# Side-chain swaps in an antibody Fv against a DUF4406 protein

The surface this antibody covers centers on the C-terminal strand of a DUF4406 domain-containing protein from Longicatena caecimuris, and takes in the nearby N-terminus, loops and helix ends.

Target sequence: MKIYIAGSVTYSCAYKIEFEDTVQRLKSLGCDVLNPVRSEVKGYKRRIDEGLKKLIQCDAIYLIRGYENSEDAKLELQYAKTVGLMIIYG

Starting Fv: VH: EVKLVESGEGLVKPGGSLKLSCAASGFTFSRYIMSWVRQTPEKRLDWVAYIIGHRGTAYYADTVKGRFTISRDNARNTLYLQMSSLKSEDTAMYYCTRVINKDYSNFFDVWGTGTTVTVSS VL: DIVMTQSQKFMSTSVGDRVSVTCKASQNSEIYVAWYQQKSGQSPKVVIYSDSNRYSGVPDRFTGSGSGTDFTLTISNVQSEDLAEYFCHQGFVNLVTFGGGTKLEIK

A model of the two together, with the target as the first chain:
């Protein structure tokens, strides 16, 4: 299963650790994992477009705890719902 | 009213083929993962396959991989199961099911009435 | 692959009693359990999802509990209409798996 991981990457250093831990757990379950490419210096539209380009390649979205605080993740979740992806919560 | 109705029941010899259909109504079909689940004569529930809403990527149980093909027609709100190289162990009641995501989980919230496949010499 | 085990195949009880159906997962990893009720001649129906949430229309005598690898469906004040087979289920990170089922008989 090809999985896009969504959550708030821009708000804490602890979040990067949680992202990597989640990647390793999903890979150990046999999943193919795509990390979002995010840049603090990119414009909002470009950041969303890059995330959606990765998400559209996937069959599932994985929502990390605290995703509710990320506008990016909420938009990505809405896209996943609209196109019938598998939705998984951390 | 959300409704799933299967059709295509049959008695088939080993090695034969059969195609099942499931008509869906009462919901936006393309937004949902759809699945086939079968119940053996011993009453065990076995997942067969599911299919992603938009892209139509399909996932199969090992026991049917290479022999069965799940597909969907989003324009006609219809789910299909093409079965080939049928074996006696494929004898079961086949249910069309809808997958829902709610309160952090995925589960089968709607089941059809089922259609019987019998594989016998 | 996550195996769901229902160790009791049959349970017998009386109207008004309390009964617990158990289900054990082979791994403690990011699973949510659903419980399905199947009455004779009918399709399965979900009664509990996300370990402990009652599906719409399910009586409050049905309670789901558990975490990690051990999950329980409890029926308080058992009624004659609770005669059914009960299946636990997990899925959708990898493969979908069901428990072997537990048939509840009412004396």
């Amino acid at each position: 299963m090809k999985i896009y991981i969504a959550g708030s990457v821009t708000y804490s250093c602890a979040y990067k650790i949680e992202f990597e831990d989640t990647v390793q757990r999903l890979k150990s379950l046999g999943c193919d994992v795509l990390n979002p490419v995010r840049s603090e210096v990119k414009g909002y539209k470009r950041r969303i477009d890059e995330g959606l380009k990765k998400l559209i390649q996937c069959d599932a979205i994985y929502l990390i705890r605290g995703y509710e605080n990320s506008e990016d993740a909420k938009l990505e979740l809405q896209y996943a719902k609209t196109v019938g992806l598998m939705i998984i919560y951390g | 009213e959300v409704k799933l109705v299967e059709s295509g029941e049959g008695l088939v010899k080993p090695g034969g083929s059969l195609k099942l259909s499931c008509a869906a109504s009462g919901f936006t079909f393309s937004r949902y993962i759809m699945s086939w689940v079968r119940q053996t004569p011993e009453k065990r529930l076995d997942w067969v396959a599911y299919i992603i809403g938009h892209r139509g990527t399909a996932y199969y149980a090992d026991t049917v991989k290479g022999r069965f093909t799940i597909s969907r027609d989003n324009a006609r709100n219809t789910l299909y199961l093409q079965m080939s190289s049928l074996k006696s162990e494929d004898t079961a009641m086949y249910y069309c099911t809808r997958v829902i995501n709610k309160d952090y989980s995925n589960f089968f919230d709607v089941w059809g009435t089922g259609t019987t496949v019998t594989v016998s010499s | 692959d996550i195996v769901m085990t229902q160790s009791q195949k049959f349970m017998s009880t009386s109207v008004g009693d309390r009964v617990s159906v158990t289900c054990k997962a082979s791994q403690n990893s990011e699973i949510y359990v659903a419980w399905y009720q199947q009455k004779s001649g009918q399709s399965p129906k979900v009664v509990i999802y996300s370990d402990s949430n009652r599906y719409s229309g399910v009586p409050d005598r049905f309670t789901g509990s558990g975490s990690g690898t051990d999950f329980t469906l409890t029926i308080s004040n058992v009624q004659s209409e609770d005669l059914a087979e009960y299946f636990c289920h997990q899925g959708f990170v990898n493969l979908v798996t069901f428990g072997g089922g537990t048939k509840l008989e009412i004396k």

All structures and outcomes here come from comparing computed interfaces, with nothing measured. Numbering is sequential along each chain. Antibody residues are marked HC (heavy chain) or LC (light chain), and unmarked residues belong to the target. Each candidate is one swap in the parent sequence, meaning the best design so far.

## 1. HC Y32F

HC Tyr32, in CDR-H1, only grazes target Gly84. Predicted affinity with Y32F is essentially unaltered, so the parent sequence stays. Phe grazes the same residue, suggesting that the hydroxyl contributes little. HC Asn101 loses its hydrogen bond to Tyr89 at no apparent cost.

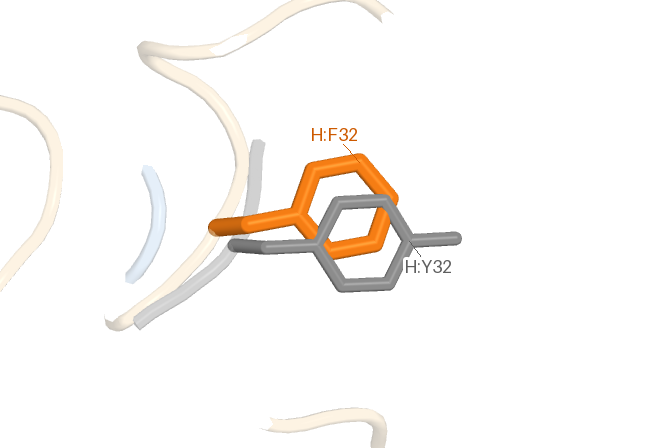
HC Y32F, with no target residue near enough to draw; close-ups show the old side chain in gray, the new in orange and target residues in blue. Each close-up shows one of several predicted models, with close polar atoms joined by dashes; the text counts only contacts that most of the models share.

## 2. HC Y104R

HC Tyr104, in CDR-H3, rests against Tyr89 on the target's terminal strand. With Y104R, modelled association is favored over the parent sequence, and the swap is kept. Arg still packs against Tyr89 and adds a salt bridge to Glu68, although the bond from HC Asn101 to Tyr89 drops out. The likely advantage is that its long stem preserves the packing while its charged tip reaches an acid.

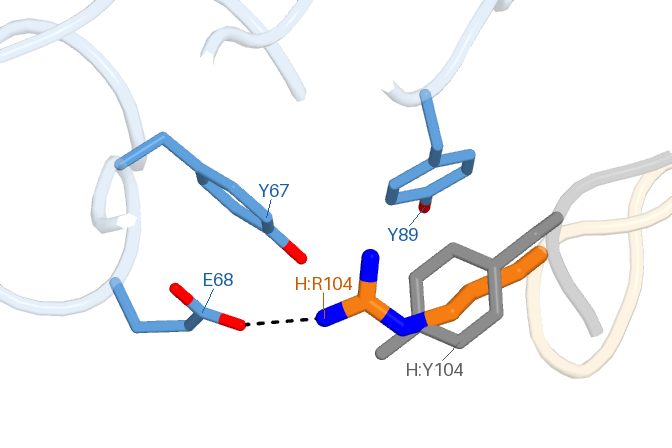
HC Y104R with target Tyr67, Glu68 and Tyr89.

## 3. HC R55K

In the current parent sequence, HC Arg55 of CDR-H2 lies against Gln57 and forms a salt bridge with Asp59. Swapping in R55K boosts predicted binding, and it carries forward. Lys retains the salt bridge and hydrogen-bonds to the Gln57 backbone. Its compact amine may fit between those partners better than the broad guanidinium group does.

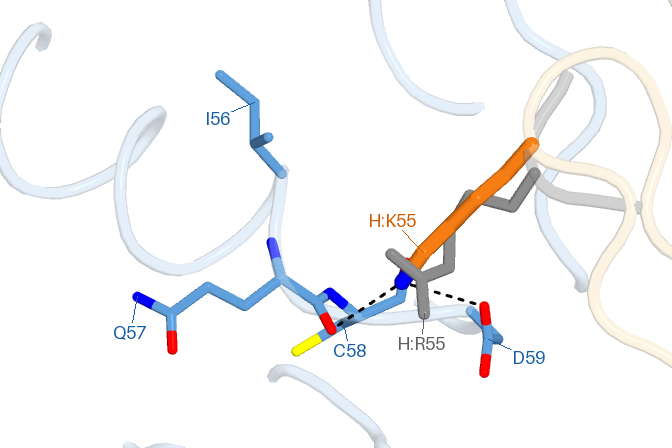
HC R55K with target Ile56, Gln57, Cys58 and Asp59.

## 4. HC K55Q

HC Lys55 engages both the Gln57 backbone and the Asp59 carboxylate. K55Q is predicted to disfavor complex formation, so Lys stays. Gln finds backbone hydrogen bonds at Ile56 and Cys58, but cannot make a salt bridge. Neutral bonds seem a poor substitute for positive charge here.

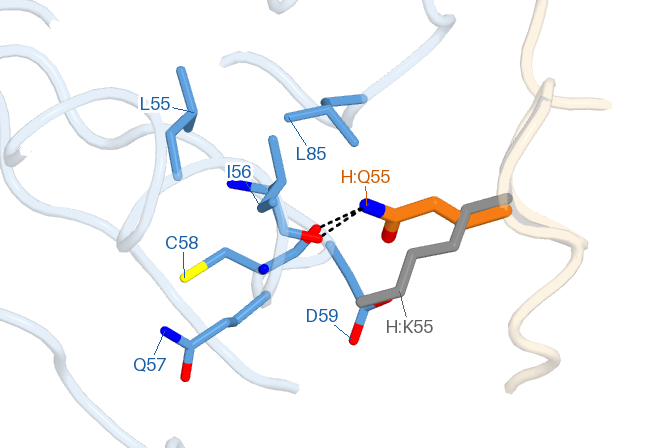
HC K55Q with target Leu55 through Asp59 and Leu85.

## 5. LC E30D

LC Glu30, in CDR-L1, pairs with Arg25 on a target helix. The model estimates that E30D leaves binding about the same, and the parent sequence stands. Asp holds the salt bridge and hydrogen-bonds to Tyr62. Either acid apparently has enough reach.

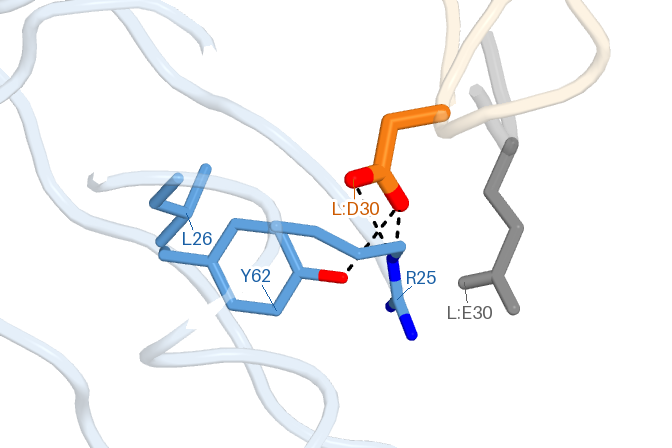
LC E30D with target Arg25, Leu26 and Tyr62.

## 6. HC N106F

HC Asn106, in CDR-H3, packs against Met86 and hydrogen-bonds to the Ile87 backbone. For predicted binding, N106F is harmful, and it is dropped. Phe still touches Met86 but cannot bond to the strand's edge, which probably accounts for part of the loss. Its bulk may also disturb neighbors: HC Arg104 loses Glu68, LC Phe92 loses Met86, and LC Val93 shifts from Ile88 to Met1.

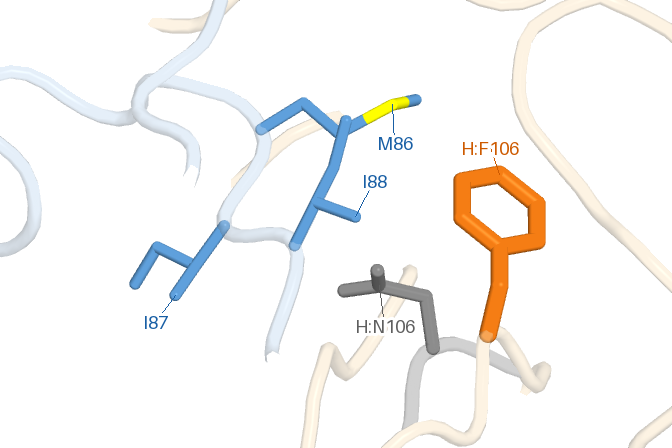
HC N106F with target Met86, Ile87 and Ile88.

## 7. LC Y32L

LC Tyr32, in CDR-L1, makes only glancing contact with Tyr89 and Gly90. Computed affinity for Y32L is about unchanged, so Tyr remains. Leu has no persistent contact with the target, which suggests that the ring was adding little.

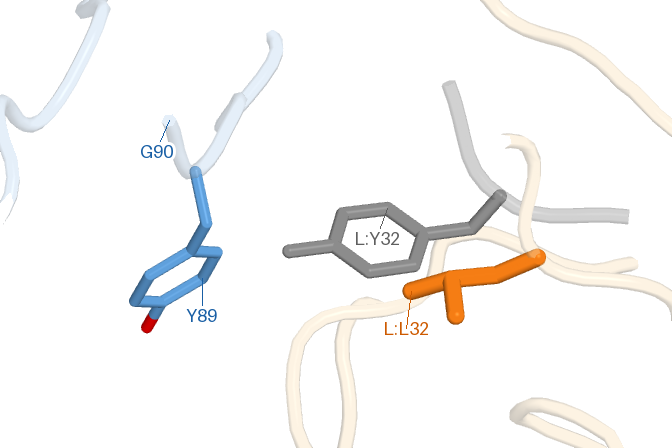
LC Y32L with target Tyr89 and Gly90.

## 8. LC V93L

LC Val93, in CDR-L3, sits against Ile88. The candidate carrying V93L is predicted to associate more favorably and becomes the parent sequence. Leu reaches Met1, Leu29 and Cys31 as well as Ile88, so the extra carbon likely helps fill a hydrophobic patch that Val only partly covers. Nearby, LC Phe92 trades Met86 for Leu29, and LC Glu30 settles against Tyr62.

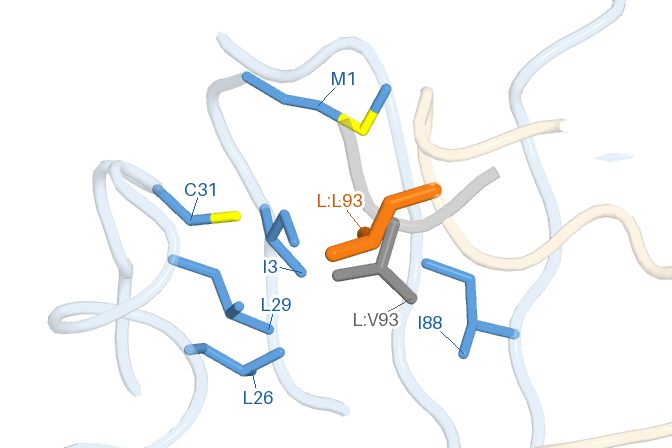
LC V93L with target Met1, Ile3, Leu26, Leu29, Cys31 and Ile88.

## 9. HC I52T

HC Ile52, in CDR-H2, packs against Asp59 and Leu85. Introducing I52T impairs modelled binding, so Ile stays. Thr merely brushes Asp59 and Gly84, and packing elsewhere loosens at Met1, Tyr62 and Leu29. The smaller, more polar side chain probably leaves Leu85 poorly covered.

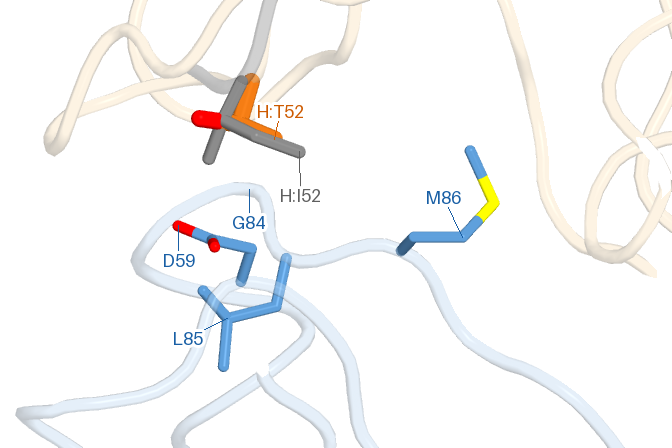
HC I52T with target Asp59, Gly84, Leu85 and Met86.

## 10. HC T57D

HC Thr57, also in CDR-H2, touches Asp59 and hydrogen-bonds to it. T57D likely disfavors complex formation according to the prediction, and is set aside. Asp remains against Asp59, putting like charges together where a hydrogen bond used to be. Repulsion is the natural explanation, and HC Lys55 also loses its bond to the Gln57 backbone.

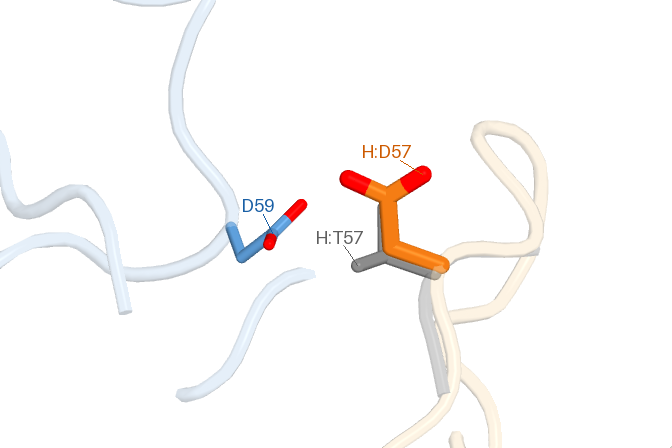
HC T57D with target Asp59.

## 11. LC L93N

LC Leu93 covers Met1, Leu29, Cys31 and Ile88. The model estimates that L93N greatly diminishes binding, so Leu is retained. Asn makes no lasting target contact, while LC Glu30 loses Tyr62, HC Tyr50 loses Met1 and LC Phe92 regains Met86. Although similar to Leu in size, a polar amide presumably gains little on this greasy patch in return for shedding water.

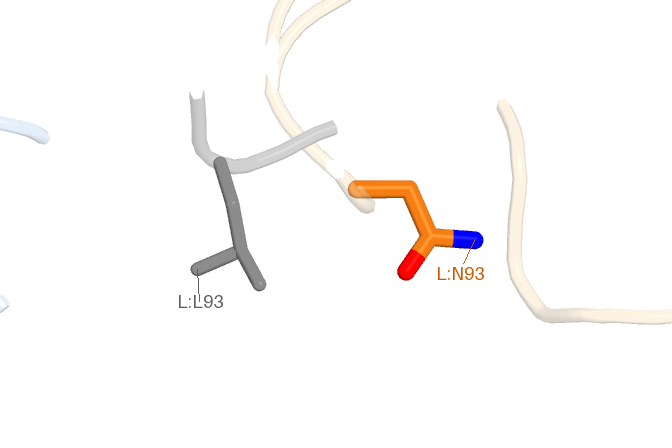
LC L93N, with the old binder overlaid on the new pose and no target residue near enough to draw.

## 12. HC Y50K

HC Tyr50, in CDR-H2, lies against Met1 and Met86. Y50K is detrimental to computed binding and is not kept. Lys touches only Met86, and packing is also lost by HC Ile52 on Asp59, HC Asn106 on Met86 and LC Glu30 on Tyr62. A broad ring likely suits the methionines and supports its neighbors better than a flexible, charged chain.

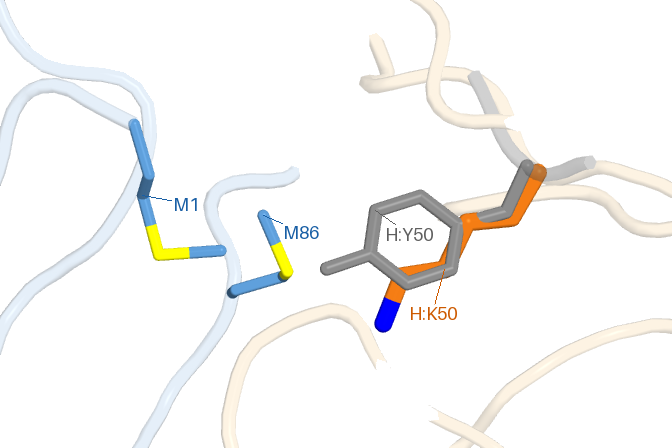
HC Y50K with target Met1 and Met86.

## 13. HC I52L

HC Ile52 contacts Asp59 and Leu85. With I52L, predicted affinity is roughly the same, and the parent sequence is unchanged. Leu keeps both contacts, so taken with the Thr result, hydrophobic bulk seems to matter more than branching. The candidate also tolerates losing the HC Asn101 bond to the Ile87 backbone and some packing at Met1 and Met86.

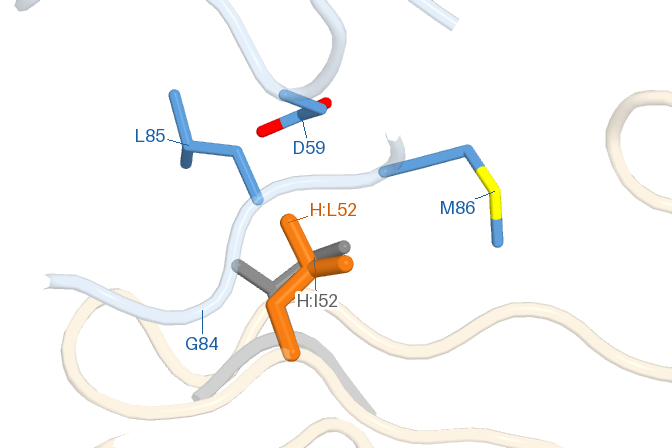
HC I52L with target Asp59, Gly84, Leu85 and Met86.

## 14. HC N106V

HC Asn106 touches Met86 and bonds to the Ile87 backbone. With N106V, modelled association is strongly disfavored relative to the parent sequence, so Asn stays. Val keeps neither contact. HC Arg104 leaves Glu68 for the Gly90 backbone, and LC Glu30 stops packing against Tyr62. Both Phe and Val lose the Ile87 bond and the Glu68 salt bridge, suggesting that Asn helps position CDR-H3.

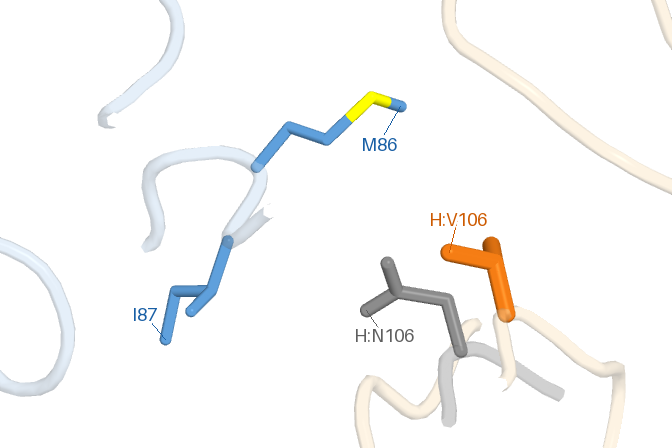
HC N106V with target Met86 and Ile87.

## 15. LC L93P

LC Leu93 spans the patch formed by Met1, Leu29, Cys31 and Ile88. Swapped into the parent sequence, L93P severely impairs predicted binding and is discarded. Pro reaches only Met1 and Ile88, LC Phe92 loses Leu29, and HC Arg104 gains a bond to the Gly90 backbone. Contacts alone hardly explain so large a drop, since Val also covers little of the patch. Proline's constrained backbone may distort CDR-L3.

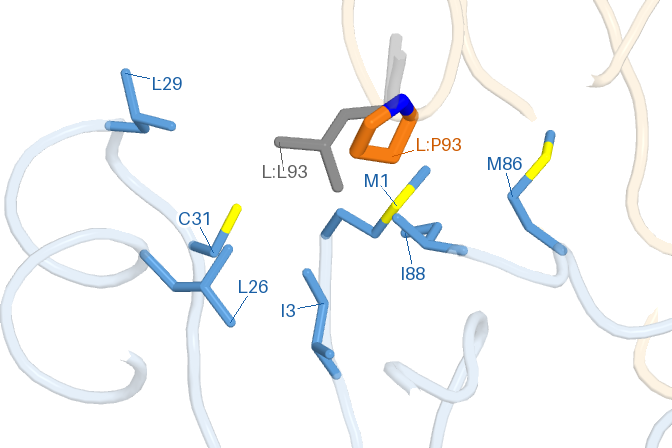
LC L93P with target Met1, Ile3, Leu26, Leu29, Cys31, Met86 and Ile88.

## 16. LC G91I

LC Gly91, in CDR-L3, has no side chain and no consistent target contact. G91I is expected to favor complex formation, and it joins the parent sequence. Ile packs against Met86, probably filling space that Gly left empty. This appears to outweigh the packing lost by HC Tyr50 on Met1, HC Asn106 on Met86 and LC Leu93 on Leu29.

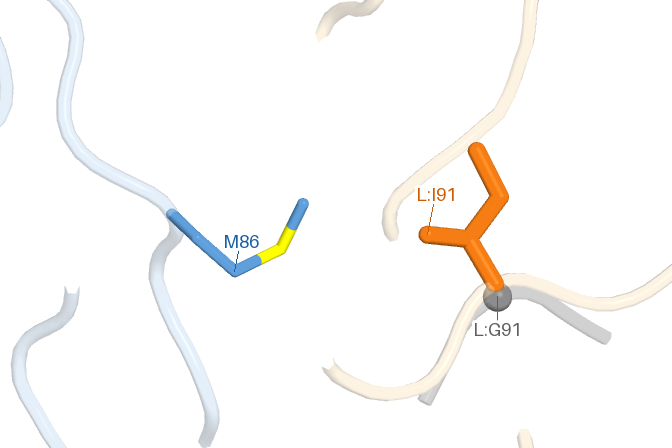
LC G91I with target Met86.

## 17. HC R31S

HC Arg31, in CDR-H1, leans on Thr82 at the end of a target helix. The model estimates no real change in binding with R31S, so Arg remains. Ser hydrogen-bonds to the Thr82 backbone instead, while HC Ile52 loses contact with Leu85. The gain and losses may roughly cancel.

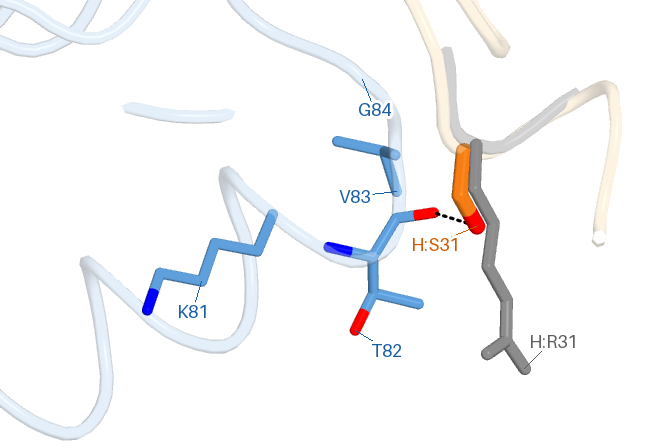
HC R31S with target Lys81, Thr82, Val83 and Gly84.

## What this target wants from a binder

The best design combines HC R55K/Y104R with LC G91I/V93L. It is predicted to bind far better than the starting Fv, with a confidently modelled interface.

Final Fv: VH: EVKLVESGEGLVKPGGSLKLSCAASGFTFSRYIMSWVRQTPEKRLDWVAYIIGHKGTAYYADTVKGRFTISRDNARNTLYLQMSSLKSEDTAMYYCTRVINKDRSNFFDVWGTGTTVTVSS VL: DIVMTQSQKFMSTSVGDRVSVTCKASQNSEIYVAWYQQKSGQSPKVVIYSDSNRYSGVPDRFTGSGSGTDFTLTISNVQSEDLAEYFCHQIFLNLVTFGGGTKLEIK

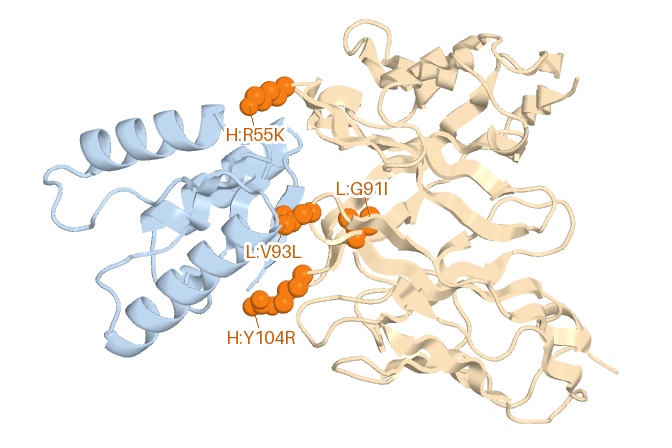
The whole final complex, with the target in pale blue, the binder in pale orange and side chains that differ from the start as orange spheres.

The predictions favor hydrophobic cover over Met1, Leu29, Leu85, Met86 and Ile88. That means Ile at LC 91, Leu at LC 93, Tyr at HC 50, and Ile or Leu at HC 52. HC Ile33 and LC Phe92 also pack here, though neither is varied.

Exposed target backbone calls for hydrogen-bonding partners, notably HC Asn106 at Ile87. HC Asn101 also bonds to that backbone, and HC Gly53 and HC His54 pair main chain to main chain with Gly84 and Val83.

Around this core, the models favor complementary charges: Lys at HC 55 for Asp59 and Arg at HC 104 for Glu68, while either acid at LC 30 pairs with Arg25. HC Thr57 and HC Tyr59 supply neutral hydrogen bonds to Asp59. HC 31, HC 32 and LC 32 tolerate the swaps tried.

The predictions argue against an acid beside Asp59, a neutral residue at HC 55, Lys at HC 50 and a small polar side chain at HC 52. The largest predicted penalties come from Asn or Pro at LC 93 and Val at HC 106, where Phe is also disfavored.